A tyrosine on one of the target's strands lay at the heart of this binding site, offering both an aromatic ring to lean against and a backbone to hydrogen-bond with. The target was a bacterial cupin type-1 domain-containing protein, and the binder was a 113-residue nanobody.

Target sequence: MSRAADANNQSLADSLIPLSAPFEDARGSIQTLVDGGIQSVQVITSKAGSIRANHYHRSDSHYMYVVKGTMKYFHRPTGDTSVPKWLMVKEGQMVFTPPLVEHAVEFLEDSVFINITGKPRDQGSYEDDLVRVELYKPAGKSS

Starting nanobody: DVQLQASGGGSVQAGGSLRLSCVASQNISSFYQLGWYRQVPGSQRERVALIVAGYEYYAGSVEGRFTISRDNAKNSIYLQMNNLKPEDSAVYYCRAHGFGEYWGQGTQVTVSS

This is the structural model for those sequences.
Amino acid sequence: MSRAADANNQSLADSLIPLSAPFEDARGSIQTLVDGGIQSVQVITSKAGSIRANHYHRSDSHYMYVVKGTMKYFHRPTGDTSVPKWLMVKEGQMVFTPPLVEHAVEFLEDSVFINITGKPRDQGSYEDDLVRVELYKPAGKSS
Amino acid sequence: DVQLQASGGGSVQAGGSLRLSCVASQNISSFYQLGWYRQVPGSQRERVALIVAGYEYYAGSVEGRFTISRDNAKNSIYLQMNNLKPEDSAVYYCRAHGFGEYWGQGTQVTVSS
């Protein structure tokens, strides 16, 4: 666990959640992700090279748990004009995005992740809460 | 609803050490922020130490002396306080924040010169 100090809570680079070890027995394992406050859960697939998000939420927050694959997660507080920070989120890892944090995800391989939100994901509520930004734009050609 | 139970406060001479504990009623592994705050009567509650995702942050007045940690298996958050000073005397509150926000009941720390 890092002991480095960084007082800017909204711009903190590493959003990776340190999950508990799964419960294991002869039948397999159980990994707890989020206990309570859940309004919506989605399973999302994404092809290698694709980009998702490029937005921030006014009030919603969410966890993204990688079931398979690898994603490069960019983030920056809204209003910040510096180069966004980023981290790799791999199979078995989970990242959290608070409100008012711009984020974008590039998938480095075919991936499956679970998106867990604190607000409902009906069409109207989602679009009202979403503000699109151009946080990350990859160079080169898409596959 | 998450319940947080703080403990480990007490009286100690300046230069001494204390370890505060905060036990949650359920899994803390997914909380985005975990932390310790303190308050003296008549003042605002102030941040002492935070874990934000995997990173630790400290108030300047305690950096190098206090260490925050977590033990997900025990649903616990700790504050190791070394080289205590009289100005560290306060009620210390633990906090867990994710989709919701939860506070412990507080534990008194008193440092005498």

That tyrosine was the target's Tyr63, with residues numbered sequentially along each chain rather than by an antibody scheme. The binder's CDR1 and CDR3 loops met it from the start, while CDR2 lay along the target's N-terminal stretch. Every structure and binding outcome here was computed, and none was measured. Each trial altered the best design so far, the working design, and was compared with it.

The first trial was Tyr32Leu in CDR1, where the tyrosine rested against the target's Phe96. The predicted effect on binding was unfavorable. The variant had no reliable placement on the target, perhaps because leucine, though hydrophobic, lacks a flat ring to lay against phenylalanine.

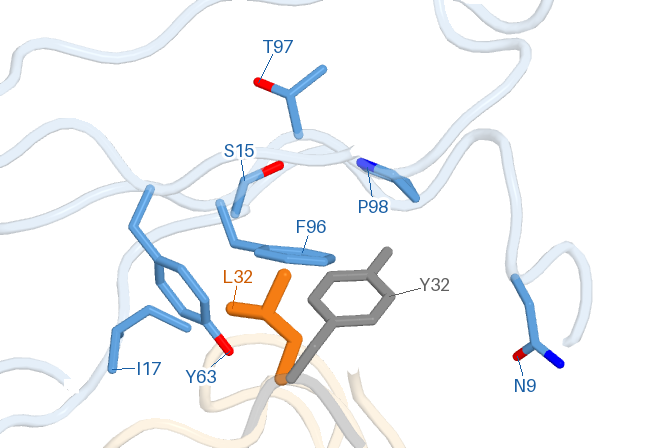
Tyr32Leu overlaid on the earlier pose near target Phe96 and Pro98, with the old side chain gray, the new one orange and target residues blue. These views use one predicted model apiece and draw its polar contacts as dashes; the text goes by what most predictions agree on, which may be fewer bonds.

Leu50Tyr changed a CDR2 residue that made no consistent contact with the target. Scoring it suggested poorer binding. The model could not settle on a pose, and the contacts offered no explanation.

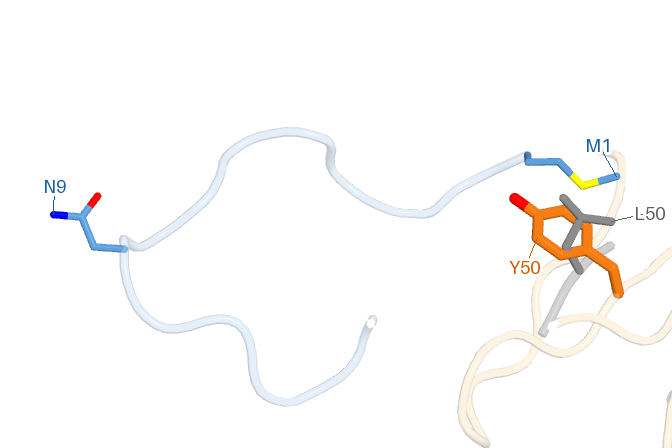
Leu50Tyr with target Met1 and Asn9.

Ser30Lys/Tyr57Phe came next. In CDR1, Ser30 touched the target's Val34 and hydrogen-bonded through its backbone to Tyr63, while Tyr57 in CDR2 lay against the target's Ala5, Asp6 and Leu12. Together the mutations decreased predicted affinity. No dependable complex emerged, and this trial could not separate their effects.

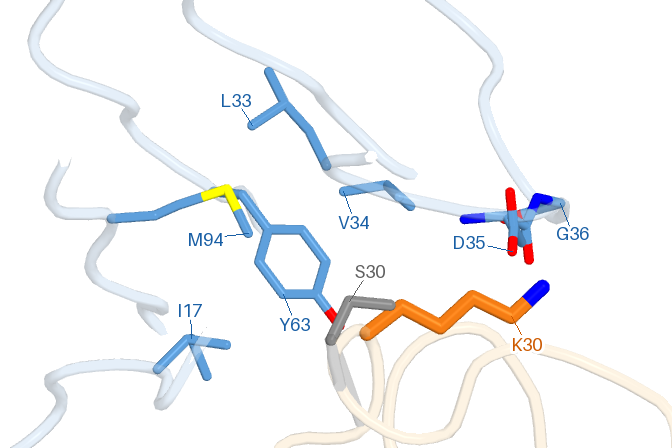
Ser30Lys overlaid on the earlier pose near target Val34 and Tyr63.

Tyr57Phe was then tried alone, removing just the hydroxyl from the ring beside Ala5, Asp6 and Leu12. According to the model, it likely diminished binding. The pose was again uncertain. The hydroxyl may suit this partly polar stretch of target, although no specific hydrogen bond accounted for its value.

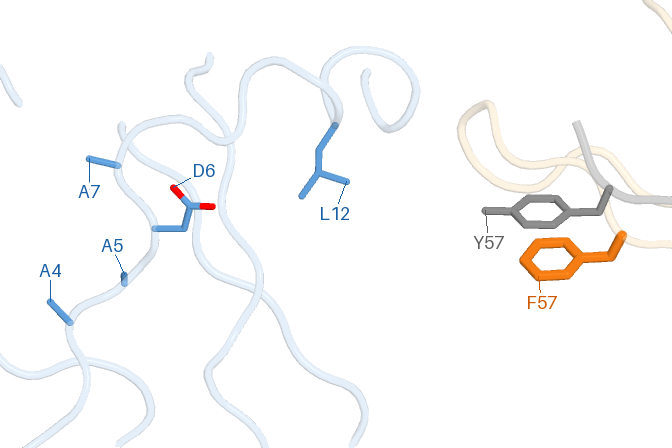
Tyr57Phe with target Ala5, Asp6 and Leu12.

Ser30Leu put a branched hydrophobic group in place of the serine next to Val34 and Tyr63. Its computed effect on binding was unfavorable. With no trustworthy pose to inspect, the inference was only that a greasier side chain was not enough here.

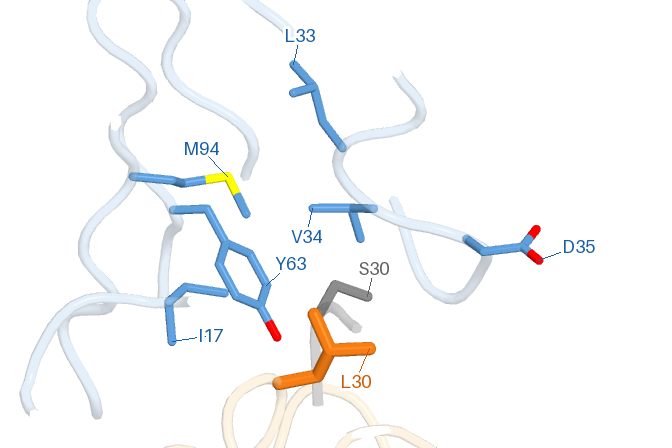
Ser30Leu with target Leu33, Val34 and Tyr63.

Gly98Leu added a side chain in CDR3, where the glycine only grazed the target's Tyr63. The prediction pointed to poorer binding, and the nanobody lost its well-defined placement. Leucine may have crowded the interface or restricted a backbone shape that glycine allowed. The starting sequence remained the working design.

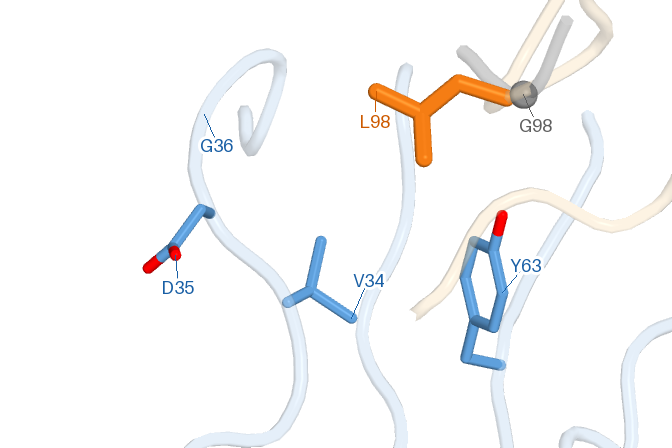
Gly98Leu with target Val34, Gly36 and Tyr63.

Ser30Tyr returned to the serine beside Val34 and Tyr63, this time with an aromatic ring. The change increased the binder's predicted affinity and entered the working design. Tyr30 kept the backbone bond to Tyr63, nestled against the target's Leu33, Val34, Asp35 and Tyr63, and hydrogen-bonded to the backbone of Gly36. Elsewhere, the binder's Asn27 gained a hydrogen bond to Asp35, and its Arg47 gained one to the backbone of Ala7. A broad ring with a polar tip probably suited this mixed surface in a way that leucine could not.

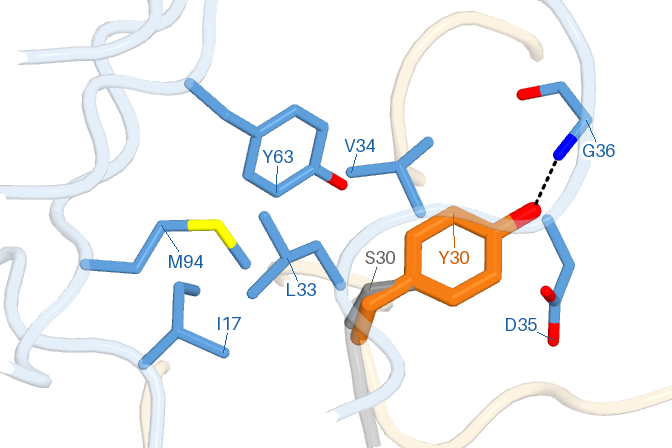
Ser30Tyr with target Leu33, Val34, Asp35, Gly36 and Tyr63.

Gly54Ser altered a CDR2 glycine that brushed the target's Pro18. From what the model said, it likely had little effect on binding, and it was not kept. The serine only skimmed the target's Leu16, while the binder's neighboring Tyr55 lost a hydrogen bond to Asp14.

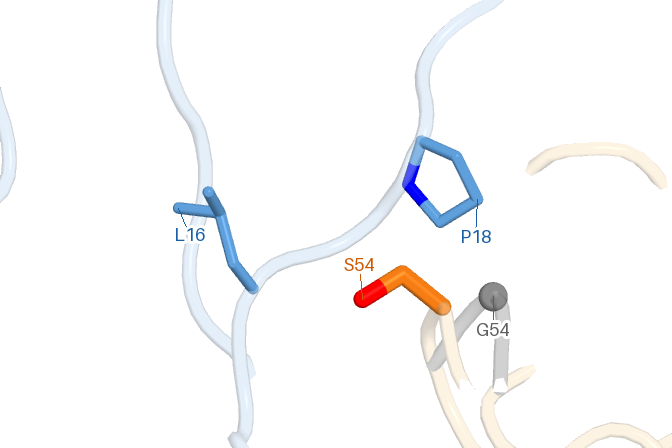
Gly54Ser with target Leu16 and Pro18.

Tyr57Phe/Phe99Tyr removed a hydroxyl from one ring and added one to another. Tyr57 by now leaned on the target's Arg3. Phe99, in CDR3, sat in a pocket lined by the target's Val34, Gly37, Ile38, Ser61, Tyr63, Ile116, Thr117 and Gly118. The predicted effect on binding was strongly unfavorable, with no credible pose. Tyr57Phe had already fared poorly alone, so the loss could not be assigned to position 99 from this trial.

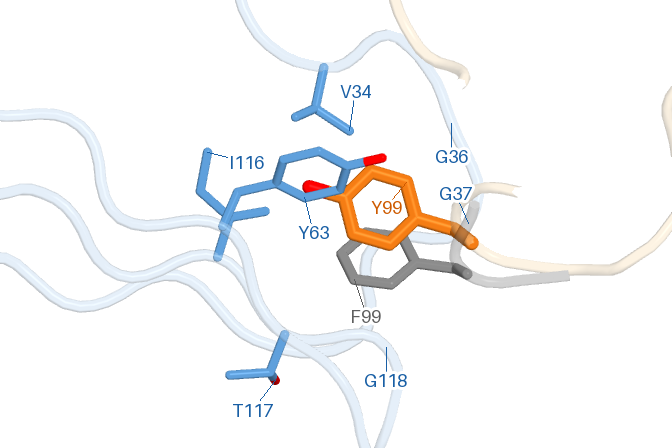
Phe99Tyr overlaid on the earlier pose near target Val34, Tyr63 and Ile116.

Ser29Gly/Gly54Ser paired mutations in CDR1 and CDR2. Ser29 hydrogen-bonded to the target's Ser20, and Gly54 still lightly touched Pro18. Scoring the pair suggested better binding, and both were carried forward. Gly29 made only glancing contact from Ile17 to Ser20, while Ser54 now hydrogen-bonded to the target's Asp14. The binder's Asn27 bonded to Ser20 and its framework Asn72 to the backbone of Pro18, although the bonds from Tyr30 to Gly36 and Tyr55 to Asp14 were lost. Glycine may have let these neighbors settle closer. Since Gly54Ser alone had been neutral and Ser29Gly was never isolated, the gain belonged to the pair.

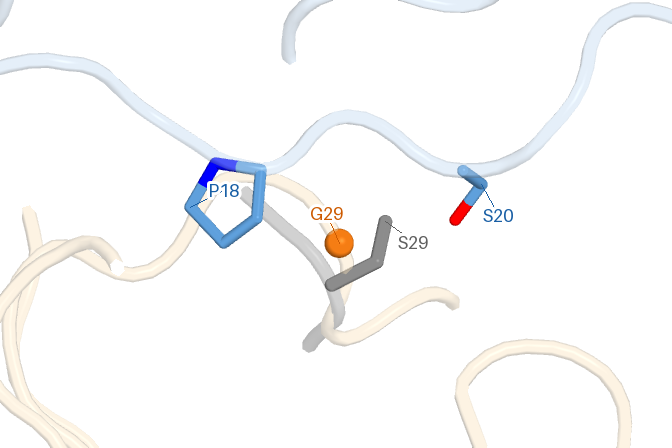
Ser29Gly with target Pro18 and Ser20.

Gly29Tyr placed a large ring where the glycine skimmed the target from Ile17 to Ser20. The change lowered predicted affinity and was discarded. Tyr29 pressed against the target's Leu19, Ser20, Thr32 and Leu33, hydrogen-bonding to the backbones of the latter two. However, the binder's Asn27 lost its bond to Ser20, and Asn72 lost its hold on Pro18 and Ser20. The new contacts apparently did not repay those they displaced.

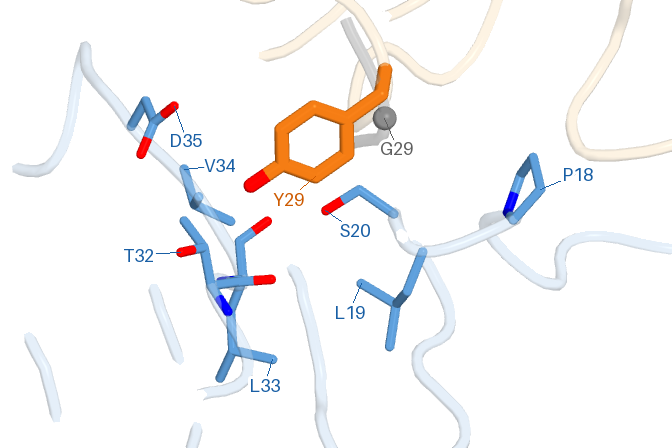
Gly29Tyr with target Leu19, Ser20, Thr32 and Leu33.

Phe99Tyr was next tested by itself, on the ring enclosed by target residues including Val34, Ile38, Tyr63 and Ile116. The model indicated that it likely diminished binding greatly. No convincing pose remained. The snug, largely nonpolar pocket probably had neither room nor a suitable partner for a hydroxyl, which would also fit the earlier double mutant.

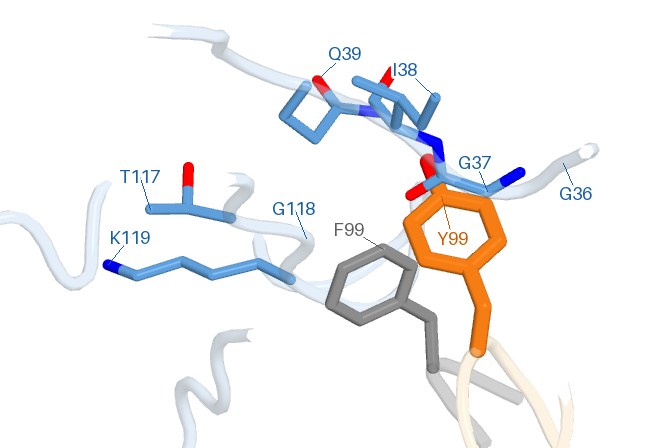
Phe99Tyr overlaid on the earlier pose near target Gly37, Ile38, Thr117 and Gly118.

Tyr32Lys replaced a ring that now contacted the target's Ile17, Phe96 and Pro98. Its computed effect on binding was severely unfavorable, and the complex could not be placed reliably. Like leucine, lysine gave up the aromatic face, and it also brought a charge to a hydrophobic patch, which may explain the larger drop.

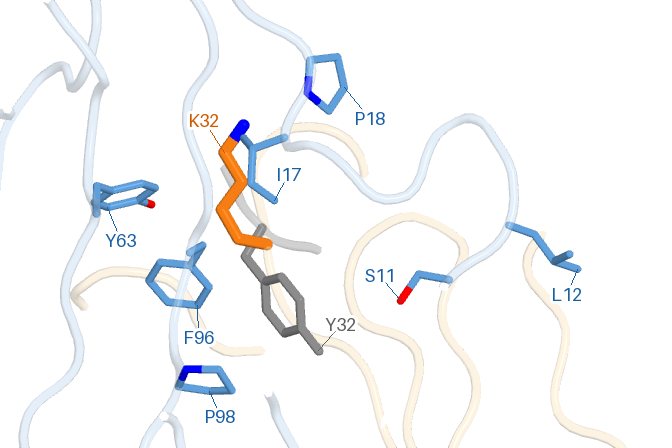
Tyr32Lys with target Ile17, Phe96 and Pro98.

Ala53Tyr enlarged a CDR2 residue lying against the target's Asp14 and Ser15. The prediction suggested better binding, and the mutation joined the working design. Tyr53 reached the target's Leu12, Ser15 and Ile17 and hydrogen-bonded to the backbone of Phe96. It seemed to fill space that alanine had left open, linking the target's N-terminal loop to one of its strands.

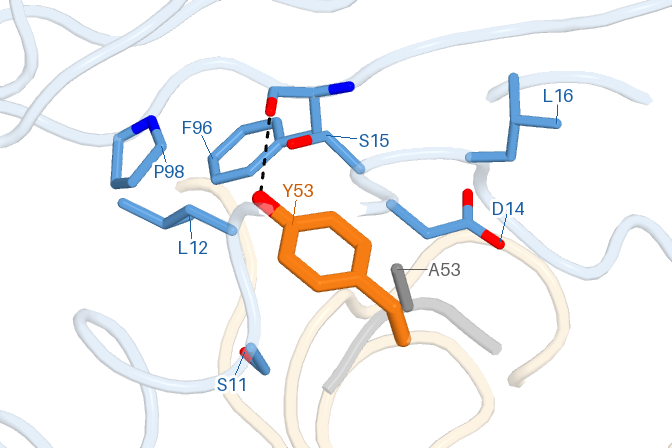
Ala53Tyr with target Leu12, Ser15 and Phe96.

Tyr55Val shrank a CDR2 side chain that was once again hydrogen-bonded to the target's Asp14 and resting against it. This increased the binder's predicted affinity, and it was retained. Valine scarcely reached Asp14, but the binder's Tyr53 gained contact with Leu16. Removing bulk may have let Tyr53 seat better, though the contacts only partly explained the gain.

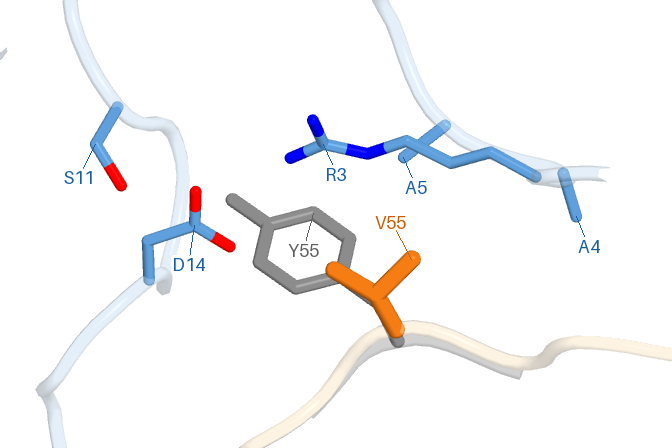
Tyr55Val with target Arg3, Ser11 and Asp14.

Gln26Phe changed a CDR1 residue in faint contact with the target's Asp35. Going by the model, it likely weakened binding, and it was dropped. Phe26 found no lasting partner, while the binder's Tyr30 regained its bond to Gly36 but lost contact with Asp35. A nonpolar ring probably had little to gain beside an acidic side chain.

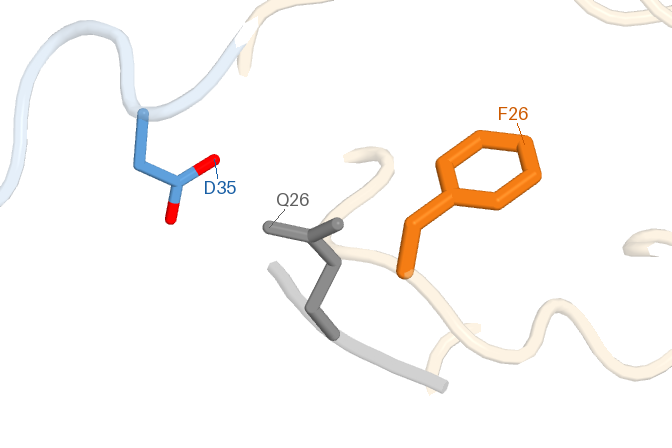
Gln26Phe with target Asp35.

The best design overall carried Ser29Gly/Ser30Tyr/Ala53Tyr/Gly54Ser/Tyr55Val. It was predicted to bind far better than the starting nanobody, with a confidently modelled interface.

Final nanobody: DVQLQASGGGSVQAGGSLRLSCVASQNIGYFYQLGWYRQVPGSQRERVALIVYSVEYYAGSVEGRFTISRDNAKNSIYLQMNNLKPEDSAVYYCRAHGFGEYWGQGTQVTVSS

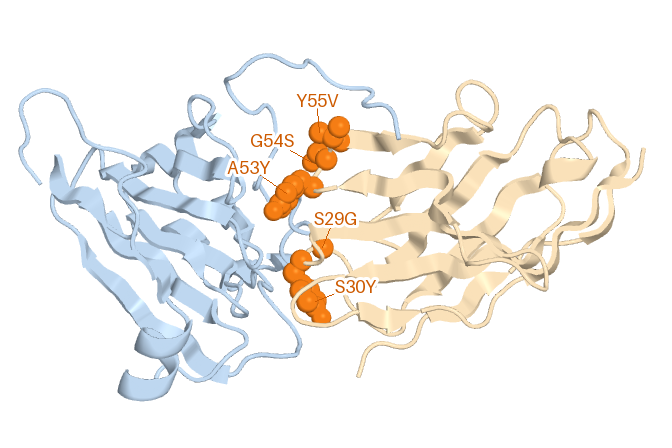
The whole final complex, with the target pale blue, the binder pale orange and side chains that differ from the start as orange spheres.

For this target, the predictions favored aromatic side chains at particular binder positions. Position 99 called for phenylalanine in the pocket around the target's Val34, Ile38, Tyr63 and Ile116. Tyrosine suited position 32 against Phe96 and Pro98, position 30 against Val34, Asp35 and Tyr63, and position 57 beside the N-terminus. It also suited position 53, where it lay along Asp14 to Ile17 and bonded to the backbone of Phe96. Around these rings, the binder's Asn27 supplied hydrogen bonds to the target's Ser20 and Asp35, and Asn72 to the backbone of Pro18.

The predictions also favored compact residues nearby: glycine at 29 together with serine at 54, valine at 55 and glycine at 98. They argued against adding a hydroxyl at 99 or removing the one at 57, against leucine at 30, 32 or 98, against lysine at 32, and against large rings at 26, 29 or 50. Bulk appeared to pay where it filled an opening without pushing neighboring contacts aside.